Q: The target is an HpcH/HpaI aldolase/citrate lyase domain-containing protein, and the binder is a nanobody.

Target sequence: MKDLKQLITNGEQVVGCSIRYGSNKEDIEKLLDYYDYDFICVDSQHSPTNEDYLMKICEAAYELDKPIHYRIDHRRHAYLIGNYLDHGPTIIEVPQSEDFNLVREARDNFYYRPEGVRSWGGAGRPSGKKETDQNMLGYPKWWNKTGVLMIQLESLNAINNIPIFSLEGVDCFSWGPGDLGVDRSFHPEHPFAKTNDTAIEHAVKLCEENGKKLCVRHYDRTLRNKFFDLGATVLMENREMEGKLDPDMPFY

Starting binder: QVQLVESGGGLVQAGGSLRLSCAASGFTYRIRAMAWFRRAPGKEREFVAAIRSSLSKTYYADSVKGRFTISRDHAKNTVSLQMNSLRPEDTAVYYCAAADGVYGKDANEDDYNYWGQGTRVTVSA

Predicted structure:
């Protein structure tokens, strides 16, 4: 399995793609035949994803040598991150993170000691089966150097708080262009309200100043290189939504 | 700024072997696939072989299957083409190509953004 955390930390370009609830191994295989995505995105915030499905899809993806990104269902469930991780994802995205205490709680529940407080719960996790021993000595060391923690930004204020949210162990901030576009429309006087590109450039600057990376969620594969040129190094795509959003809206 | 530099071309007798290499440098975007194409005298450029970077999945033109092997060294960002059992009809200029995105079948030359200058292979009877 490719070391995604190392790729992101080095500023190398990676691209993930969402699947819908109910997708299976064959659906992932077809997606990877279409394009060689680096990771597969599973969402619980806006889908009925449950723990049984999450574990099954994680096993399927790891048979294909692809890590699973999981956006948790609600920011207040950051205290459950250790449980979610035991089902197999290796990338966590916390939605709507507008509060330092939520970011700190997410970080603390994401990592094993000494970096956090995640509890080791026994053997059998889909993640790490091929890379390390599934025991309380090997797995936590591997996990703390492998797992990717993403904090989603959905407001202008959250962007400006990147320095405060840039705790050790946060790897990446992610961009929610829909909600951010709505927030920009309510604050036309804000310095970064004029375009998504201006806001992205500012977020990239803050990320770089604080040793972090920016992830852009977008819906138009022809814009990949534009986002890379703006300084985002992680992209998340959605094949089913591609081309279906109004290009004049603040969505990409 | 982007450079693809082929090497290993030359003259060889039918039934012989050659190994082509292509070194890639100067990329702004991550390369997702590398390929070899060839142009024989008086003909259009045609697909030879491709390799995707992540899955090491390979694709071959029917005319070279079983005789040619494409491989990639990810650490050096180098692609190679081992050409065995060469025939006079393999005589061509061989071009290295790279893409930052390839969709569907990897044989479509329009998917490749970057091209080398080519290296000549001549197979004598």
């Amino acid at each position: 399995m490719k070391d995604l955390k190392q790729l992101i930390t080095n500023g190398e370009q990676v691209v993930g793609c969402s699947i819908r609830y109910g997708s299976n191994k064959e659906d992932i295989e077809k997606l990877l035949d279409y394009y060689d995505y680096d990771f597969i995105c599973v969402d619980s915030q806006h889908s009925p994803t449950n723990e049984d499905y999450l574990m099954k899809i994680c096993e399927a993806a790891y048979e294909l040598d692809k890590p699973i990104h999981y956006r948790i269902d609600h920011r207040r469930h950051a205290y459950l991150i250790g449980n979610y991780l035991d089902h197999g994802p290796t990338i966590i995205e916390v939605p709507q993170s507008e509060d330092f205490n939520l970011v700190r709680e997410a970080r603390d529940n994401f990592y094993y000691r000494p970096e956090g407080v995640r509890s080791w719960g026994g053997a059998g996790r889909p993640s790490g089966k091929k890379e390390t021993d599934q025991n309380m000595l090997g797995y936590p060391k591997w996990w703390n150097k492998t797992g990717v923690l993403m904090i989603q930004l959905e407001s202008l204020n959250a962007i400006n708080n990147i320095p405060i949210f840039s705790l050790e162990g946060v790897d990446c901030f992610s961009w929610g262009p829909g909600d951010l576009g709505v927030d920009r429309s309510f604050h036309p006087e804000h310095p970064f309200a004029k375009t998504n590109d201006t806001a992205i450039e500012h977020a990239v600057k803050l990320c770089e100043e604080n040793g972090k990376k920016l992830c852009v969620r977008h819906y138009d594969r022809t814009l990949r290189n534009k986002f890379f040129d703006l300084g985002a190094t992680v992209l998340m795509e959605n094949r089913e939504m591609e081309g279906k959003l109004d290009p004049d809206m603040p969505f990409y | 700024q982007v450079q693809l530099v082929e090497s290993g071309g030359g003259l060889v007798q039918a039934g012989g072997s050659l190994r082509l290499s292509c070194a890639a440098s100067g990329f702004t975007y991550r390369i997702r696939a590398m390929a070899w194409f060839r142009r024989a005298p008086g003909k259009e450029r045609e697909f030879v072989a491709a390799i995707r970077s992540s899955l090491s999945k390979t694709y071959y033109a029917d005319s070279v299957k079983g005789r040619f092997t494409i491989s990639r060294d990810h650490a050096k960002n180098t692609v190679s083409l081992q050409m065995n059992s060469l025939r006079p009809e393999d005589t061509a200029v061989y071009y290295c190509a790279a893409a930052d995105g390839v969709y569907g079948k990897d044989a479509n030359e329009d998917d490749y953004n970057y091209w080398g200058q080519g290296t000549r292979v001549t197979v004598s009877a």

What does the site look like?

A: It centres on an acidic, tyrosine-bearing stretch of the target, Leu32 to Asp38, flanked by Gln13, a loop carrying Asp65 and Lys66, and helical residues from Arg221 to Asp229. Numbering is sequential along each chain, without an antibody scheme. The structures are computed rather than measured, so every effect on binding is a prediction.

Q: Binder Gly101, in CDR3, only grazes target Tyr35. So if I introduce G101E, does predicted binding go down?

A: No, it goes up, and this design becomes the running best. Glu101 forms salt bridges with target Arg221 and Arg224, and that charge pairing probably explains the gain. Elsewhere, binder Val102 settles against target Asp36, while binder Ser54 loses its hydrogen bond to target Lys66.

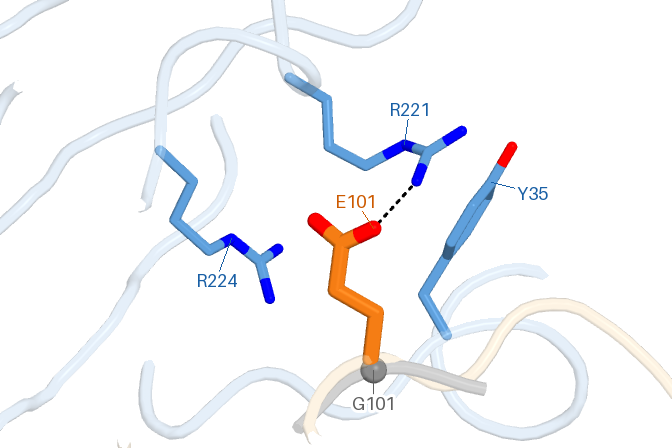
G101E, with the old residue in gray, the new one in orange, and target Tyr35, Arg221 and Arg224 in blue. These views use one predicted model apiece and draw its polar contacts as dashes; some don't hold up in repeat predictions, and the text doesn't count them.

Q: Binder Tyr103 rests against target Tyr34, Tyr35 and Arg221. Could you tell me whether Y103W improves affinity?

A: No, predicted affinity drops, so tyrosine stays. Tryptophan makes only glancing contact with those residues, although binder Glu101 now leans on target Arg221. The larger ring seems to fit this surface less well.

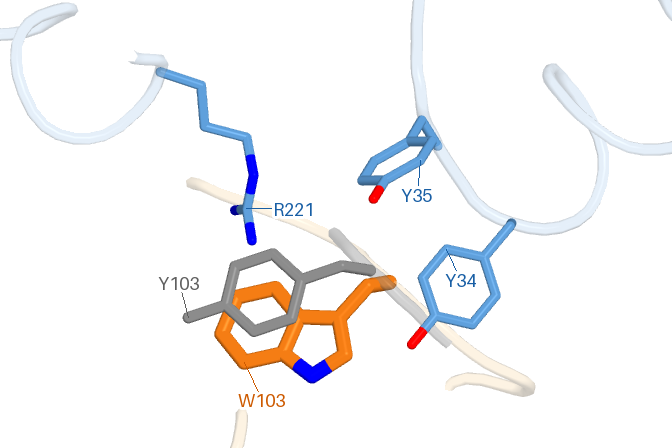
Y103W beside target Tyr34, Tyr35 and Arg221.

Q: In CDR1, binder Tyr29 lies against target Asn225, Phe228 and Asp229, and hydrogen-bonds to that aspartate. Does the Y29F variant bind more tightly than the running best?

A: No; modelled binding is far weaker, and the change is dropped. The binder cannot be placed reliably on the target. Phenylalanine lacks only the hydroxyl, which suggests that the bond to Asp229 matters greatly.

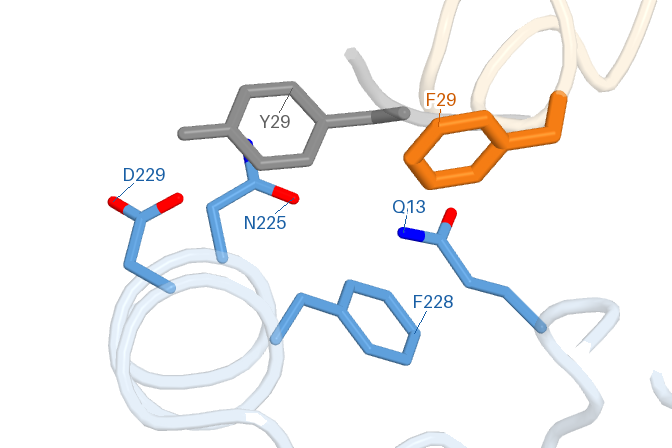
Y29F laid onto the earlier design's pose, near target Asn225, Phe228 and Asp229.

Q: Binder Val102, in CDR3, sits against target Asp36. If I introduce V102I, does binding go down?

A: No, it is predicted to hold steady, and valine is kept. Isoleucine just brushes target Tyr34, Tyr35 and Asp36. Binder Ser54 gains a hydrogen bond to the backbone of target Tyr37, and binder Glu101 rests on target Arg221, but the extra carbon apparently brings no net benefit.

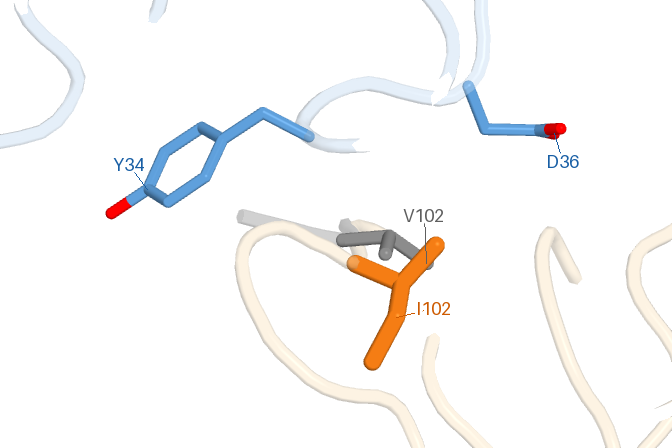
V102I next to target Tyr34 and Asp36.

Q: Back at binder Tyr29, which contacts target Asn225, Phe228 and Asp229, can you say whether Y29I improves affinity?

A: No, computed affinity falls sharply, so Tyr29 remains. There is no dependable bound arrangement to inspect. A branched aliphatic side chain presumably replaces neither the flat ring nor its hydroxyl.

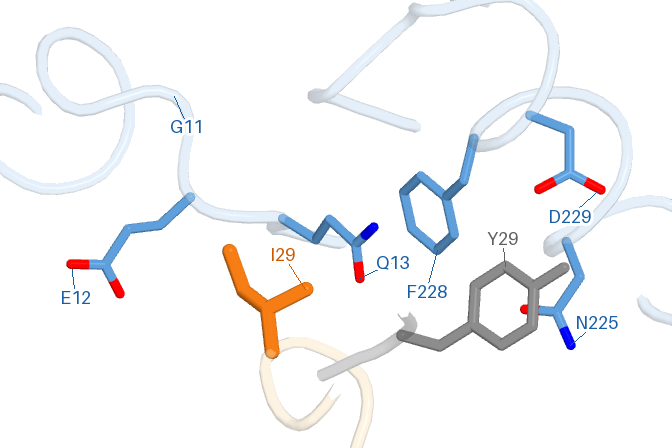
Y29I superimposed on the earlier pose, with target Gln13, Asn225, Phe228 and Asp229.

Q: Binder Arg52, in CDR2, hydrogen-bonds to the backbone of target Leu32 and Asp33. Does the R52G variant bind more tightly?

A: No; binding is predicted to be much weaker, and arginine stays. The variant's placement is uncertain. The likely cost is the long, positive side chain that reaches backbone carbonyls in this acidic region, and glycine may also loosen the loop.

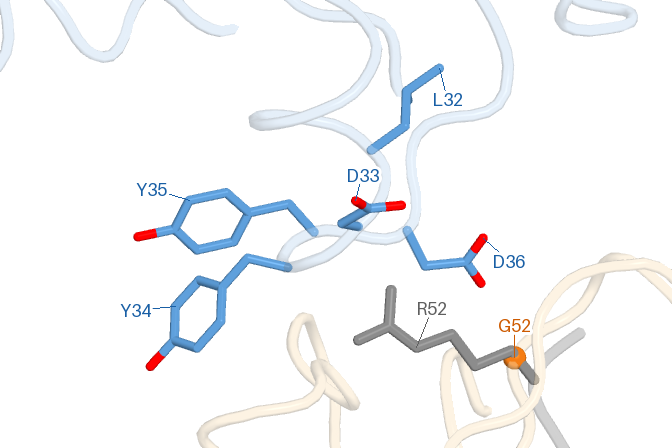
R52G alongside the target stretch from Leu32 to Asp36.

Q: Binder Thr28, in CDR1, uses its backbone to hydrogen-bond to target Gln13. So with T28D, does binding go down?

A: Yes, it drops steeply in the prediction, and threonine is retained. No trustworthy pose emerges. Aspartate could make the same backbone bond, so that contact does not explain the loss; repulsion from nearby target Asp229 is one possibility.

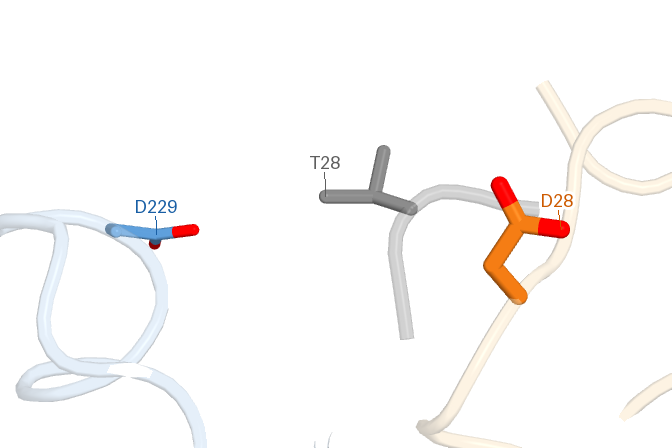
T28D laid onto the earlier pose, near target Asp229.

Q: Binder Asp100, in CDR3, has only faint contact with target Arg224 and Asn225. Could you tell me whether D100L improves affinity?

A: Yes, predicted affinity improves, and D100L joins G101E in the running best. Leucine itself merely skims Arg224, but hydrogen bonds appear elsewhere: from binder Arg52 and Ser54 to the backbones of target Tyr35 and Tyr37, respectively, and from the backbone of binder Tyr103 to target Tyr34. The benefit may be indirect, with the loops seating better once the charge is gone.

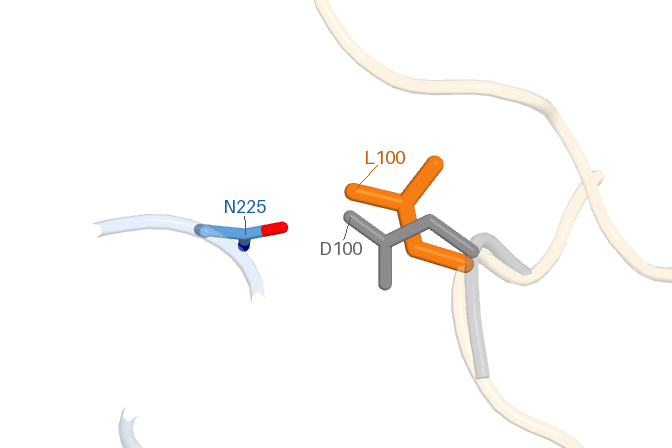
D100L near target Asn225.

Q: Binder Ser54, in CDR2, hydrogen-bonds to target Asp36 through both backbone and side chain, bonds to the backbone of target Tyr37, and touches target Asp38. Does S54K bind more tightly than the running best?

A: No; computed binding is far weaker, so serine stays. The binder has no convincing placement. Despite the neighbouring acids, lysine is probably too long to reproduce serine's close hydrogen bonds, and target Lys2 and Lys66 may repel it.

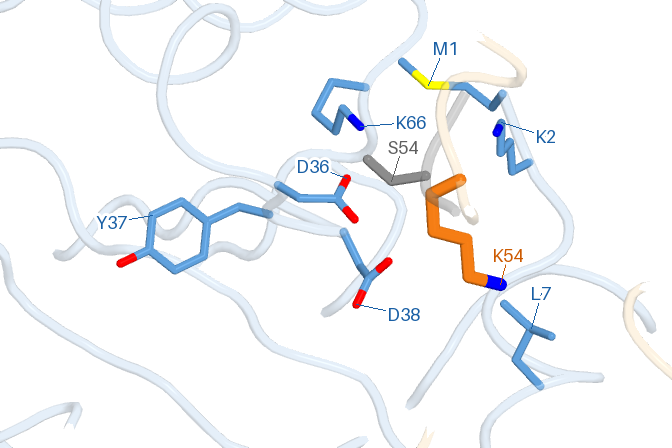
S54K among target Lys2, Asp36, Tyr37, Asp38 and Lys66.

Q: If I instead introduce S54T at that serine, against target Asp36 to Asp38, does binding go down?

A: Yes, predicted binding drops, and the change is set aside. Threonine keeps the bonds to Asp36 and lies against both aspartates, but loses the bond to the Tyr37 backbone. Its added methyl may nudge the hydroxyl out of position.

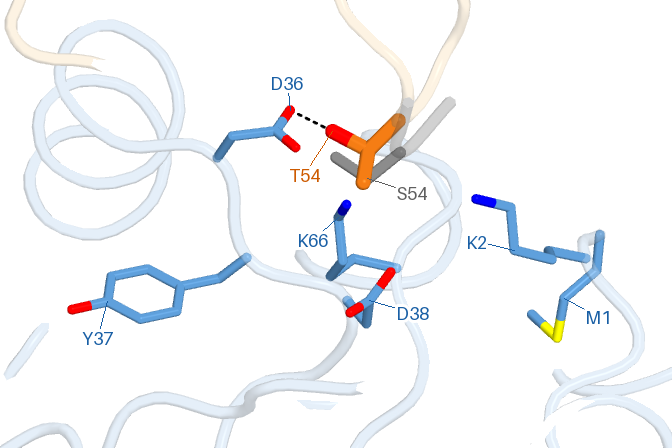
S54T with target Asp36, Tyr37, Asp38 and Lys66.

Q: And can you say whether S54Y, replacing the same serine and its bonds to target Asp36 and Tyr37, improves affinity?

A: No, modelled affinity falls a long way, and Ser54 is kept. The pose is too uncertain to assign contacts. Tyrosine carries its hydroxyl on a bulky ring, and together with lysine and threonine it suggests that space here is tight.

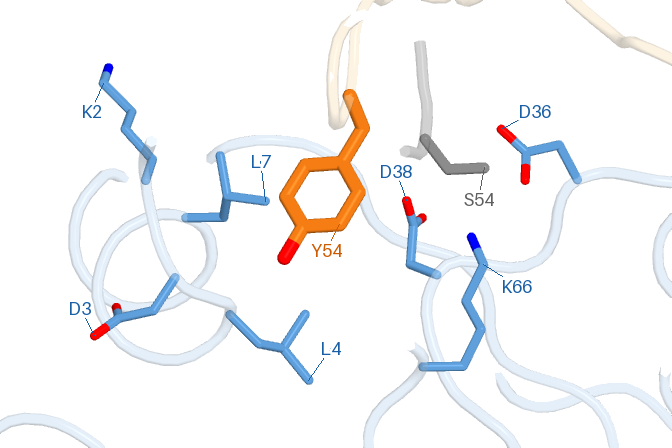
S54Y among target Lys2, Leu7, Asp36, Asp38 and Lys66.

Q: Binder Arg30, in CDR1, lies along target Gln13, hydrogen-bonds with it, and forms a salt bridge with target Asp38. Does the R30A variant bind more tightly?

A: No; binding is expected to be weaker, so arginine remains. Alanine keeps only the bond from its own backbone to Gln13. Binder Arg32 gains a hydrogen bond to the backbone of target Asp36, and binder Ser54 to target Lys66, but these apparently cannot replace the lost side-chain contacts.

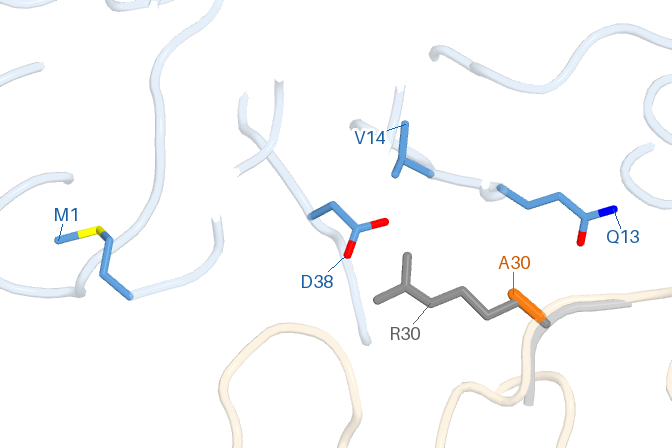
R30A beside target Gln13, Val14 and Asp38.

Q: Binder Tyr29 still meets target Asn225, Phe228 and Asp229. So if I introduce Y29Q, does binding go down?

A: Yes, predicted binding drops heavily, and tyrosine stays. No reliable complex results. Glutamine can hydrogen-bond but has no ring, while phenylalanine has the ring alone, so this position seems to need both.

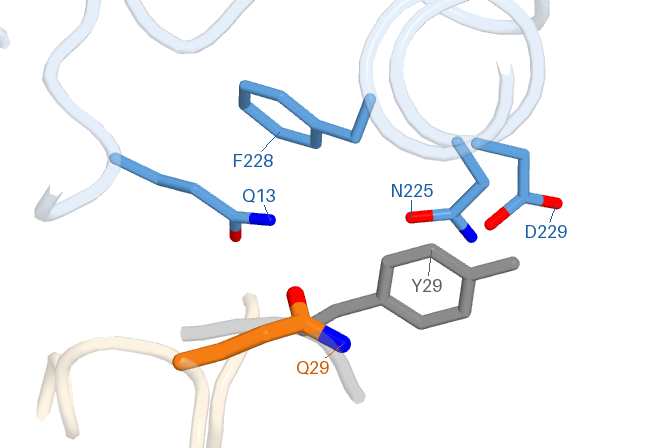
Y29Q facing target Asn225, Phe228 and Asp229.

Q: Binder Gly104, in CDR3, shares a backbone-to-backbone hydrogen bond with target Tyr34. Could you tell me whether G104P improves affinity?

A: No, computed affinity is far lower, and glycine is retained. Where the variant would sit is unclear. Proline lacks a backbone amide hydrogen and restricts the loop's shape, either of which could disrupt that bond.

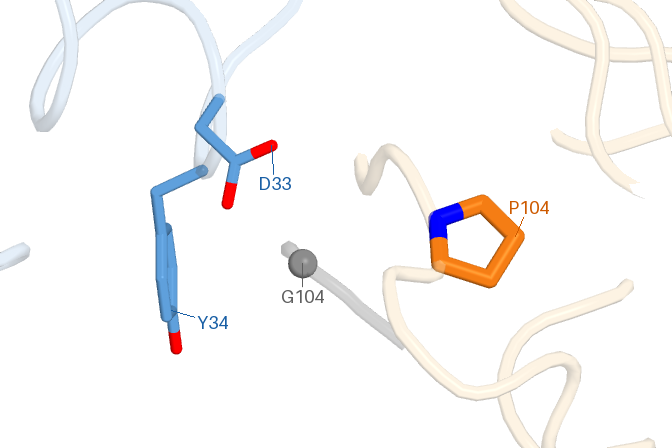
G104P superimposed on the earlier pose, beside target Asp33 and Tyr34.

Q: Binder Asp111, also in CDR3, makes no lasting contact with the target. Does the D111G variant bind more tightly than the running best?

A: Yes, it is predicted to bind more tightly, and D111G is carried forward. Glycine has no consistent partner either, so contacts do not explain the gain. Less negative charge near an acidic site, or altered loop flexibility, might contribute.

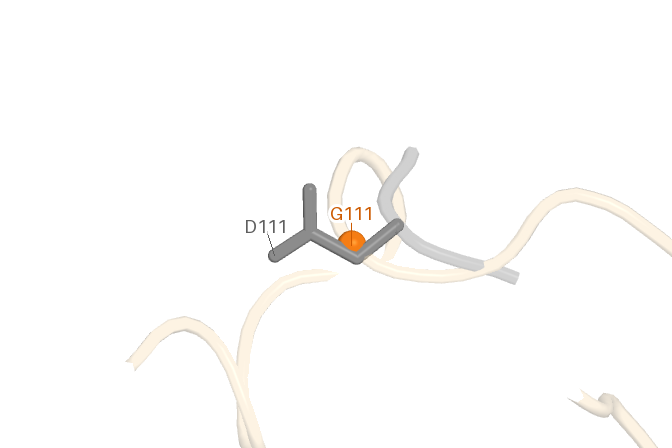
D111G, with no target residue close enough to be drawn.

Q: Binder Leu55, in CDR2, rests on target Asp65 and Lys66. If I introduce L55H, does binding go down?

A: No, modelled binding holds about steady, and leucine stays. Histidine retains the Lys66 contact alone. Binder Arg32 and Ser54 gain contacts with target Asp36, while binder Val102 loses its own, and binder Glu101 loses its salt bridge to target Arg221. These shifts may roughly cancel.

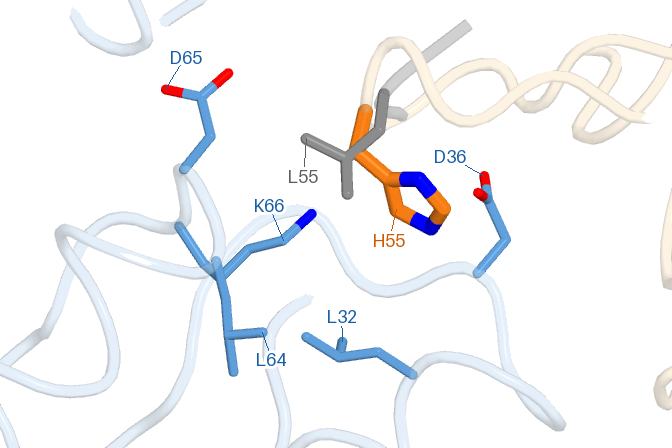
L55H near target Leu64, Asp65 and Lys66.

Q: Which design ranks best overall?

A: The one combining D100L, G101E and D111G. Its predicted binding is far better than the starting design's, with moderate confidence in the modelled interface.

Its sequence: QVQLVESGGGLVQAGGSLRLSCAASGFTYRIRAMAWFRRAPGKEREFVAAIRSSLSKTYYADSVKGRFTISRDHAKNTVSLQMNSLRPEDTAVYYCAAALEVYGKDANEDGYNYWGQGTRVTVSA

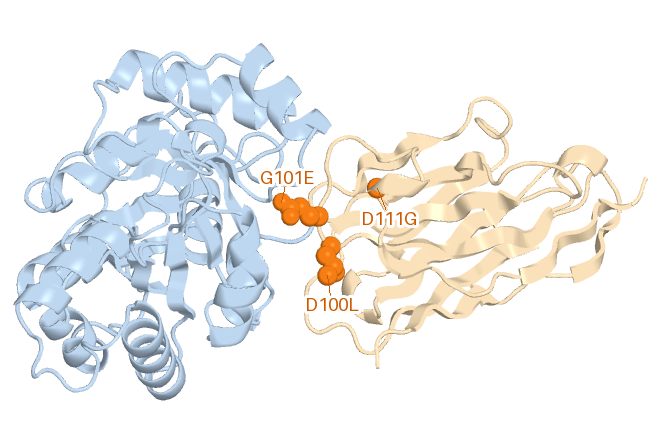
The whole final complex, with the target pale blue, the binder pale orange, and D100L, G101E and D111G as orange spheres.

Q: What does this target want from a binder?

A: The predictions favor charges matched to each patch: binder Arg30, Arg32, Arg52 and Lys57 along the target's acidic stretch, and binder Glu101 facing target Arg221 and Arg224. On the binder, they also favor tyrosine at 29 and 103 for ring packing and hydrogen bonding, a small serine at 54, and glycine over proline at 104. Leucine at 100 and glycine at 111 are preferred to aspartate, though neither makes much contact, while isoleucine at 102 and histidine at 55 are tolerated. They argue against losing the ring or hydroxyl at 29, enlarging 54 or 103, trimming the arginine at 30 or 52, and placing aspartate at 28.